# Mutating an antibody Fv against a Nocardia ADF-H domain protein

The target is an ADF-H domain-containing protein from Nocardia, and the sequence may cover just one domain of it.

Target sequence: MHLSLDSAHGELDDFLADRVPNRYVRLRLRDEHTISPMDDGVAASFDDLLDDLPEAEACWVLVHFGYADSDGDRIIEPVILSWAPPAMRGSAGAQLVLGARDIALRLTEPVPQILLTRRMSHQDVAQFLRSRH

Starting Fv: VH: DVQLQESGPSLVKPSQTLSLTCSVTGDSVTNYSWSWIRKFPGNRLEYMGYVSIRGNTNYNPSLKSRISITRDTSKNQYYLDLNSVTTEDTATYYCANRNLNYWGQGTLVTVSA VL: DIVLTQSPATLSVTPGNSVSLSCRASQSVKNLVHWYQQKSHESPRLLIKFATKLLSGIPSRFSGSGSGTDFTLSINSVETEDFGMYFCQQALGVFFTFGGGTKLEIK

Co-folded model of the target and the binder:
């Protein structure tokens, strides 16, 4: 089963073109078949982005994540942050994985998913990404 | 679609508190950070501040001693309180999400004796 | 604060002619400038995001250019519905700031 991204093509194309730290698109499941944008922009910090995770709705945050790799070099790479508020954790997991897969396929490049079951810090995400390289 | 509507008094006396309500329909107030913007006579726009989804507030330093932005998730509303107003606070007040994708229609508030 | 200076303050134009509106930032804001139109008795309407990205539903006669400190909104062949106020806004800082606006009026 594949979810439609037809309503988000413009936002996703703009995201791929604007490879700057903290550039983001927030996406949600609009209905049982469709992922649609909530908003997009450039966050002042990664922590400001986490401050805007919905309290009662699951979502994906597609972000250009900036960090220093294990050699100290500055990297900017796209990441899918999958969020479910605590009330939805048991029921949202499969849809978050399916949606992240479909978003990654639309982006046509490898984009890691990080499933946020607790609010992770910038350093937590950076360490995860370093461990994959 | 997100829709925003301001409500509150159109006339406030100097030294009083200006209190406005933004009613959110078409989406939950818990899905966005919310801001207030005002336009003075002469068309100058000022970003007054915002409240984040987690309830953290960030206020324009020029207003931070007088401004409060709060929300009520059960009513799907958020609010502006501006204390100790003067005639210089006369403006059209807009509610909007933090990123300014969605705007209310605006409400003119006149501060006059 | 990041100051945005818009010029001219007023621009009188005959419909059918083309115009350019300027926005200058006091420091680099990269491409993080948005353009709004505001007609009488309406809220601001977003036209262009990130200096150059025309929003869906906005007529193609509008375009944006620039980066760093100098930004331009262009209207090719102005139509009667285009008259009103135009604002630029920077989105680099925690607090957004707006330019002083350009009034586009009929000559």
């Amino acid at each position: 089963m594949h979810l439609s991204l037809d309503s988000a093509h413009g936002e996703l194309d703009d995201f791929l073109a604007d490879r700057v730290p903290n550039r983001y698109v927030r996406l949600r499941l609009r209905d049982e078949h469709t992922i649609s944008p909530m908003d997009d922009g450039v966050a002042a910090s990664f922590d400001d982005l986490l401050d805007d995770l919905p309290e009662a709705e699951a979502c994906w945050v597609l972000v250009h994540f900036g960090y220093a790799d294990s050699d100290g070099d500055r990297i900017i790479e796209p990441v899918i942050l999958s969020w479910a508020p605590p009330a939805m954790r048991g029921s949202a997991g499969a849809q978050l994985v399916l949606g992240a897969r479909d978003i990654a396929l639309r982006l046509t490049e490898p984009v890691p998913q990080i499933l946020l079951t607790r609010r992770m810090s910038h350093q937590d995400v950076a360490q995860f990404l370093r461990s994959r390289h | 679609d997100v829709q925003l509507q301001e409500s509150g008094p159109s006339l406030v006396k100097p030294s009083q508190t200006l209190s406005l309500t933004c009613s959110v329909t078409g989406d939950s107030v818990t899905n966005y950070s919310w801001s207030w913007i005002r336009k003075f006579p002469g068309n100058r726009l000022e970003y007054m501040g915002y409240v984040s989804i987690r309830g953290n507030t960030n206020y324009n330093p020029s207003l931070k001693s007088r401004i409060s932005i709060t929300r009520d998730t059960s009513k799907n509303q958020y609010y502006l309180d501006l204390n100790s107003v003067t005639t210089e606070d006369t403006a059209t007040y807009y509610c909007a999400n933090r990123n300014l994708n969605y705007w209310g229609q605006g409400t003119l508030v006149t501060v006059s004796a | 604060d990041i100051v945005l200076t818009q010029s001219p303050a007023t621009l009188s134009v005959t419909p059918g002619n083309s115009v350019s509106l300027s926005c200058r930032a006091s420091q680099s804001v990269k491409n993080l400038v948005h353009w709004y139109q505001q007609k009488s008795h309406e809220s601001p309407r977003l036209l262009i995001k990130f200096a150059t990205k025309l929003l869906s539903g906005i007529p193609s006669r509008f375009s944006g250019s620039g980066s760093g400190t100098d930004f331009t909104l262009s209207i090719n062949s102005v139509e009667t519905e285009d008259f009103g106020m135009y604002f630029c806004q920077q989105a680099l800082g925690v607090f957004f700031t707006f330019g002083g606006g350009t009034k586009l009026e009929i000559k």

The site spans an acidic helical stretch (D48 to D52), the following loop (L53 to E57), and strands bearing R23, Y24, R26, R28 and M38 to V42, with D14 and D18 to one side. Antibody residues are marked HC (heavy chain) or LC (light chain), and unmarked residues are the target's. Numbering is sequential along each chain.

All structures and binding changes here are computed, and none is measured in the lab. Each mutant is built on and compared with the template, the best design so far.

## HC T30→L and HC S33→A

In CDR-H1, HC T30 only grazes P54, E55 and A56, while HC S33 hydrogen-bonds to D52.

The pair is predicted to strengthen binding, and this mutant becomes the template. HC L30 rests against E55 and forms a backbone-to-backbone hydrogen bond with it, and HC N31 gains contacts with P54 and A56. HC A33 gives up the bond to D52. Closer seating against the target loop probably outweighs that loss, though either mutation could be responsible.

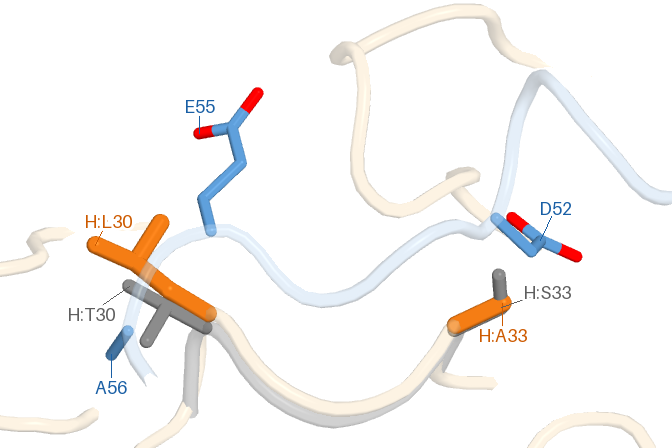
HC T30→L and HC S33→A near D52, E55 and A56, with old side chains gray, new ones orange and target residues blue. The close-ups each come from a single predicted structure, whose polar contacts are dashed; only those that persist from model to model count as bonds in the text.

## HC L30→G and HC N101→Y

HC L30 meets E55 through both packing and a backbone bond. HC N101, in CDR-H3, just brushes D39.

Predicted affinity is essentially unchanged, so the template stays. HC G30 keeps the backbone bond without the packing, and HC Y101 hydrogen-bonds to the side chain and backbone of D40. Either the leucine side chain matters little or the new bonds offset its loss.

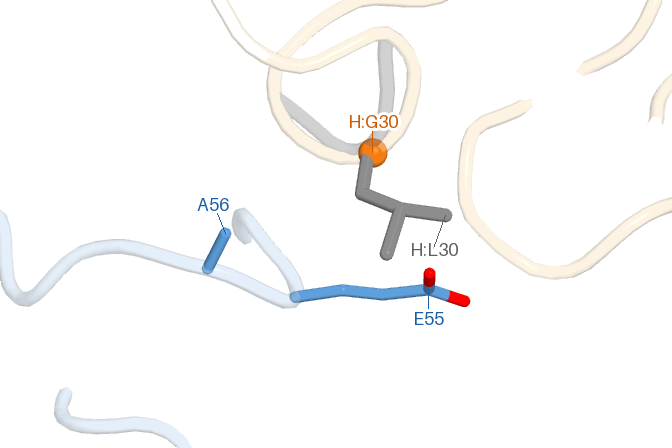
HC L30→G beside E55 and A56.

## HC Y32→L and HC Y102→E

Both tyrosines address M38: HC Y32 lies against it, and HC Y102 in CDR-H3 hydrogen-bonds to its backbone.

This mutant is expected to hurt binding badly. HC L32 shifts to D39, HC E102 finds no lasting partner, and backbone bonds from HC N31 to R26 and HC R54 to D51 disappear. Losing two rings may unsettle the loops, and glutamate adds negative charge facing an already acidic surface.

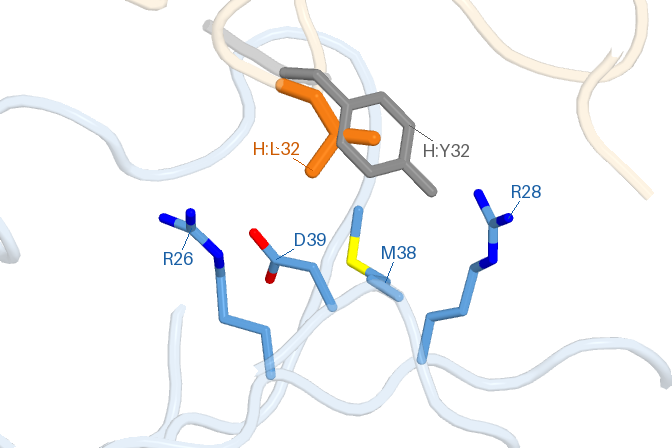
HC Y32→L with R26, R28, M38 and D39.

## HC S52→R, HC R98→G and LC L32→K

HC S52 (CDR-H2) sits at the fringe of D51 and D52, and HC R98 (CDR-H3) at that of D48 and D52. LC L32 (CDR-L1) leans on V42.

Predicted affinity is far lower, and the model cannot place the antibody reliably, so new contacts are unknown. Arginine may crowd the serine's space, glycine removes a positive charge near two aspartates, and lysine is a poor partner for valine. Any of these could contribute.

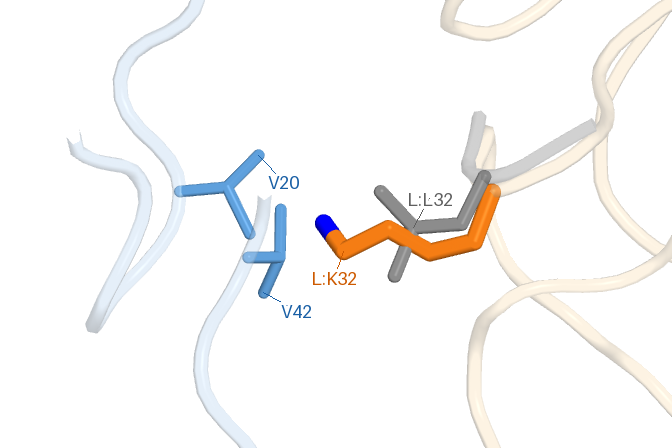
LC L32→K near V20 and V42, with the mutant laid onto the template's pose.

## HC N31→V, LC L32→V and LC F50→H

HC N31 hydrogen-bonds to R26 through its backbone, also bonds to A56 and E57, and contacts M38 and P54. LC L32 touches V42, and LC F50 in CDR-L2 covers R23 and G41.

The combination is predicted to weaken binding. HC V31 loses the hydrogen bonds, and HC L30 lets go of E55. LC V32 still reaches V42, while LC H50 retains only R23. Valine cannot mimic a polar amide, which makes HC 31 a likely cause, alongside the smaller ring at LC 50.

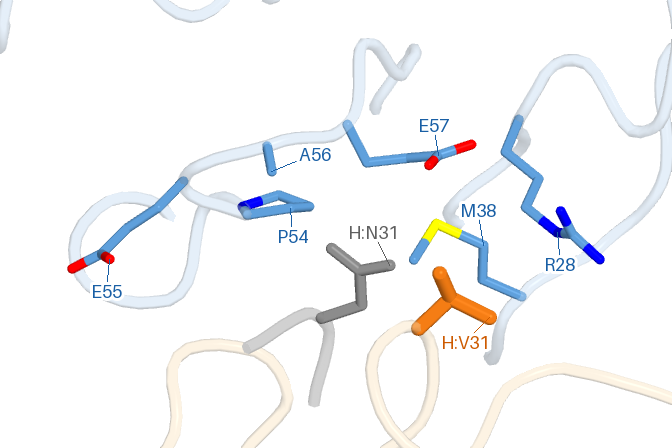
HC N31→V among R28, M38 and P54 to E57.

## HC N31→L, HC S52→T and HC Y102→G

In the template, HC N31 bonds to R26, A56 and E57, HC S52 skims D51 and D52, and HC Y102 bonds to the M38 backbone.

Together these are predicted to be very harmful. HC L31 keeps the R26 bond and lies against M38 and E57, but the bonds to the loop vanish, including that of HC L30 to E55. HC G102 makes no stable contact. HC T52 gains a hydrogen bond to D51, apparently too little to replace the amide and the ring.

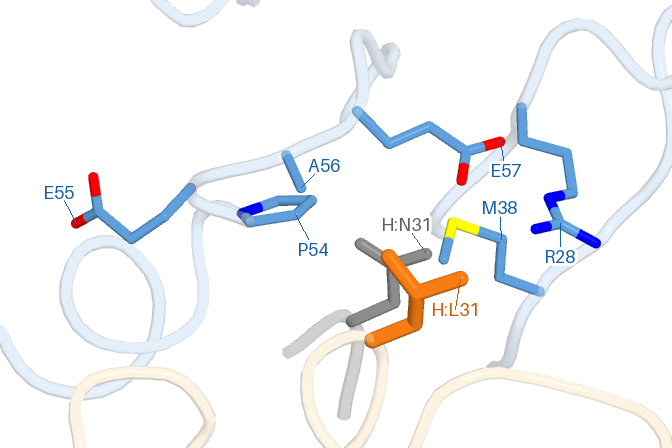
HC N31→L with R28, M38 and the P54 to E57 loop.

## HC I53→A and LC N31→S

HC I53 in CDR-H2 lies along D52 to E55, and its backbone bonds to D52. LC N31 in CDR-L1 hydrogen-bonds to D18.

These mutations are predicted to boost binding, and both enter the template. HC A53 keeps its hold on D52 and adds a backbone-to-backbone bond with D51. HC S52 and HC N56 settle against D51, and HC L30 against A56, while LC S31 has no consistent contact. Less bulk plausibly lets CDR-H2 approach the acidic helix, although the two mutations are not tested apart.

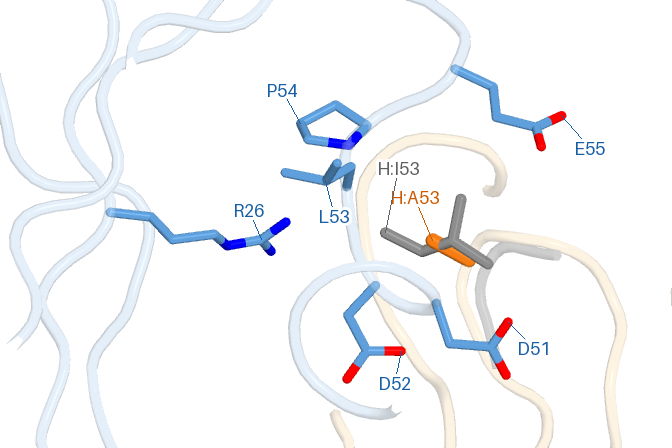
HC I53→A with R26 and D51 to E55.

## HC S28→G and LC F50→V

HC S28 in CDR-H1 makes only glancing contact with A56. LC F50 now spreads across R23, G41 and V42.

Predicted affinity is lower. LC V50 leaves all three partners and merely brushes D18, HC G28 is out of steady contact, and HC L30 loses A56. A flat ring suits the exposed surface of a glycine and the stem of an arginine, so its removal is the likelier cause.

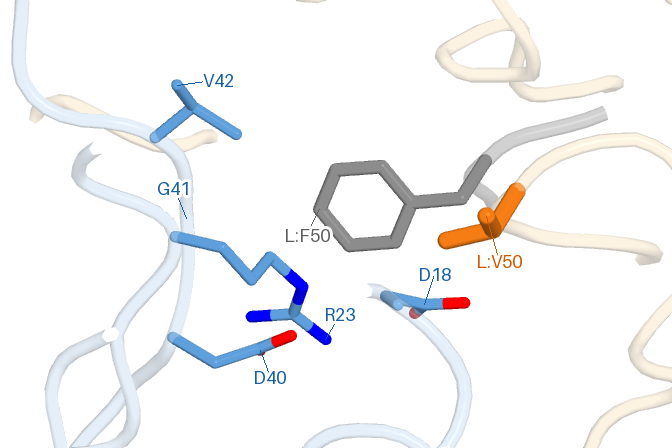
LC F50→V with D18, R23, D40, G41 and V42.

## HC N31→R and HC Y32→D

HC N31 links R26 to A56 and E57, and its neighbour HC Y32 rests on M38 and D39.

The pair is predicted to diminish binding sharply, and no dependable bound arrangement emerges. Arginine could in principle pair with E57, but it is long and would sit near R26 and R28. Aspartate replaces a ring with a charge that D39 is likely to repel.

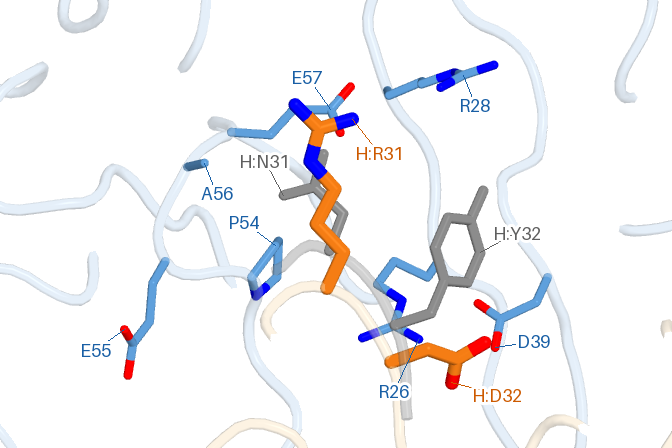
HC N31→R and HC Y32→D near R26, R28, D39 and P54 to E57.

## HC N31→L and LC F50→N

HC N31 supplies hydrogen bonds to R26, A56 and E57, while LC F50 caps R23, G41 and V42.

Changing both is expected to hurt greatly. HC L31 keeps the R26 bond and touches P54 and E57 without bonding to them, and the HC L30 bond to E55 breaks again. LC N50 only skirts D18 and R23. Each position probably gets the chemistry the other needs: nonpolar where an amide fits, and an amide where a ring fits.

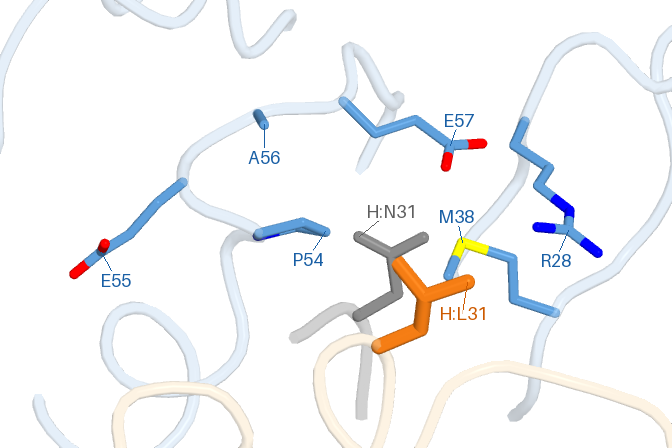
HC N31→L facing R28, M38 and P54 to E57.

## HC D27→N and LC K49→R

HC D27 in CDR-H1 forms a salt bridge with R28 but lies near the like-charged E57. LC K49, a framework residue, pairs with D40.

The swap is predicted to be harmless but no help, and the template is kept. HC N27 sheds both the attraction and the repulsion, which may cancel. LC R49 preserves the D40 salt bridge, though it comes close to positive R23.

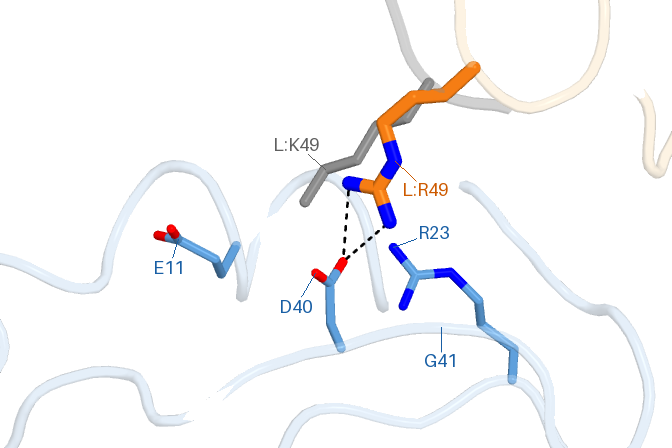
LC K49→R with E11, R23, D40 and G41.

## HC D27→K, HC L30→K and LC K49→A

HC D27 pairs with R28, HC L30 holds E55 and A56, and LC K49 pairs with D40.

This mutant is predicted to weaken binding severely, and its placement on the target is uncertain. Both salt-bridging side chains are gone, and HC K27 may repel R28. The effect of HC K30 cannot be separated from these.

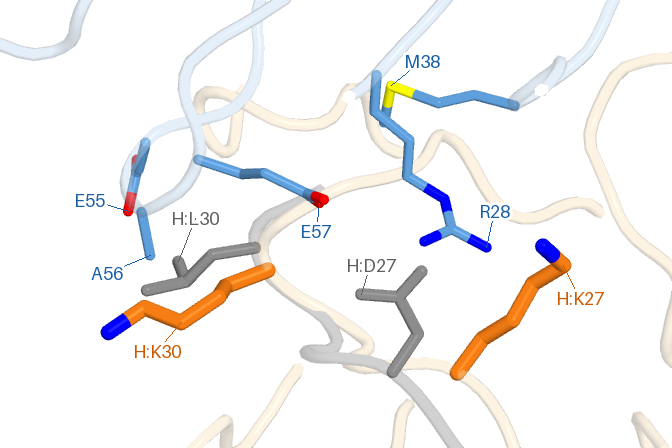
HC L30→K and HC D27→K near R28, M38, E55, A56 and E57.

## HC L30→A and LC K53→T

HC L30 contacts E55 and A56, with a backbone bond to E55. LC K53 in CDR-L2 rests against D14.

Predicted affinity holds about level, and the template stands. HC A30 keeps the backbone bond, as glycine does, suggesting that this bond matters more than side-chain bulk. LC T53 withdraws almost entirely from D14, and HC R98 loses a salt bridge to D52, without evident net cost.

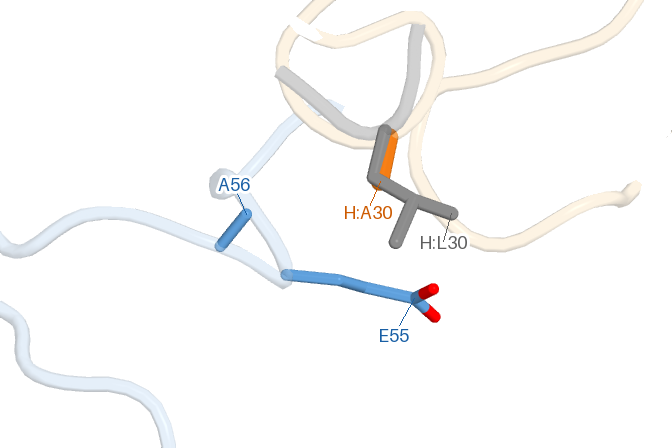
HC L30→A next to E55 and A56.

## HC N31→S and HC N56→W

HC N31 bonds to R26, A56 and E57. HC N56 in CDR-H2 lies against D51 and hydrogen-bonds to it.

These mutations are predicted to be strongly harmful. HC S31 bonds to R28 and E57 but loses R26, P54 and A56. HC W56 touches D51 without a hydrogen bond, and the HC R98 bridge to D52 is lost. Serine may be polar enough yet too short, and tryptophan may be too bulky.

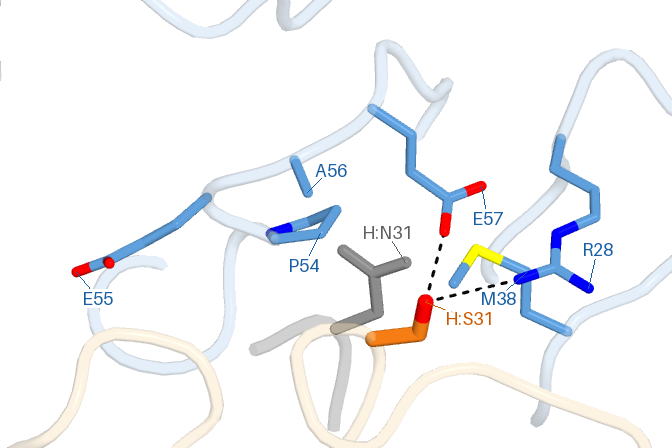
HC N31→S amid R28, M38 and P54 to E57.

## HC N101→R, LC L32→V and LC K53→T

HC N101 lies at the edge of D39 and D40, LC L32 meets V42, and LC K53 meets D14.

The trio is predicted to be helpful and becomes the template. LC V32 keeps V42, LC S31 gains a hydrogen bond to D18, and HC R101 and LC T53 only graze D40 and D14, respectively. These contacts do not fully explain the gain. Arginine may complement the acidic surface from a distance, but no mutant isolates it.

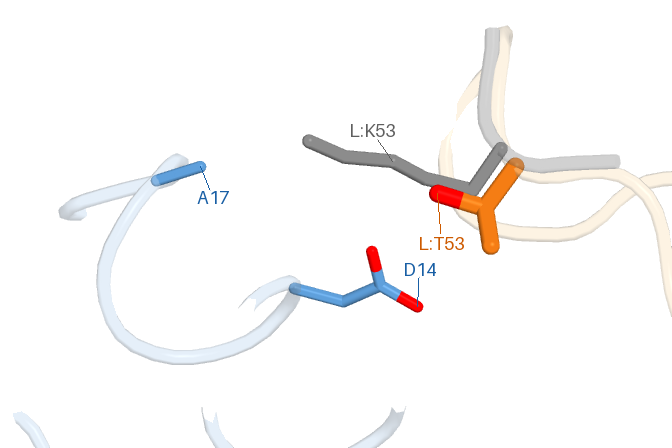
LC K53→T near D14 and A17.

## The resulting design and what the target wants

The best design carries HC T30→L, HC S33→A, HC I53→A, HC N101→R, LC N31→S, LC L32→V and LC K53→T. Its predicted affinity is far higher than that of the starting Fv, and its interface is modelled with confidence.

Final Fv: VH: DVQLQESGPSLVKPSQTLSLTCSVTGDSVLNYAWSWIRKFPGNRLEYMGYVSARGNTNYNPSLKSRISITRDTSKNQYYLDLNSVTTEDTATYYCANRNLRYWGQGTLVTVSA VL: DIVLTQSPATLSVTPGNSVSLSCRASQSVKSVVHWYQQKSHESPRLLIKFATTLLSGIPSRFSGSGSGTDFTLSINSVETEDFGMYFCQQALGVFFTFGGGTKLEIK

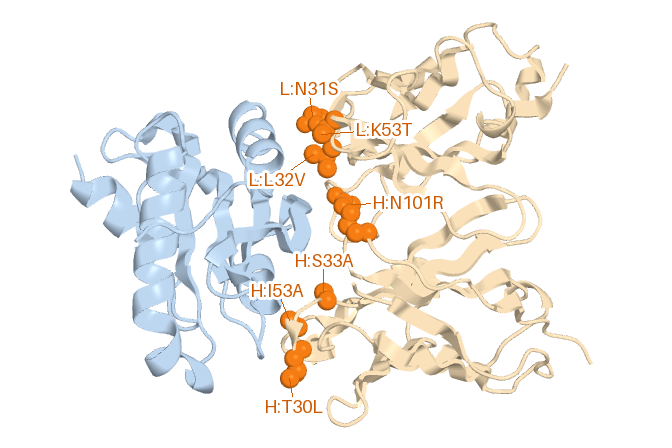
The whole final complex, with the target pale blue, the antibody pale orange and side chains that differ from the start as orange spheres.

Because mutations come in groups, single-position preferences are inferences. The predictions favor asparagine at HC 31, bonding to R26, A56 and E57, and every mutant replacing it fares worse. Beside it, HC 30 keeps its backbone bond to E55 with leucine, alanine or glycine. At D51 and D52, they favor small residues at HC 52 and HC 53, the backbone bond of HC R54, and the amide of HC N56.

Along the strands, the predictions favor tyrosine at HC 32 over M38 and D39, phenylalanine at LC 50 over R23, G41 and V42, and leucine or valine at LC 32 against V42. Lysine or arginine suits LC 49 opposite D40. HC N99 bonds to Y24 and D40 but is never varied. HC Y102 seems worth keeping despite having no clear contact in the final model, whereas HC 101 and LC 53 appear more permissive.

The predictions disfavor removing the aromatic rings, trading the HC N31 amide for a nonpolar, shorter or charged group, and adding bulk to CDR-H2. Although the site is acidic, they also disfavor the mutants that put positive charge into CDR-H1, near R26 and R28.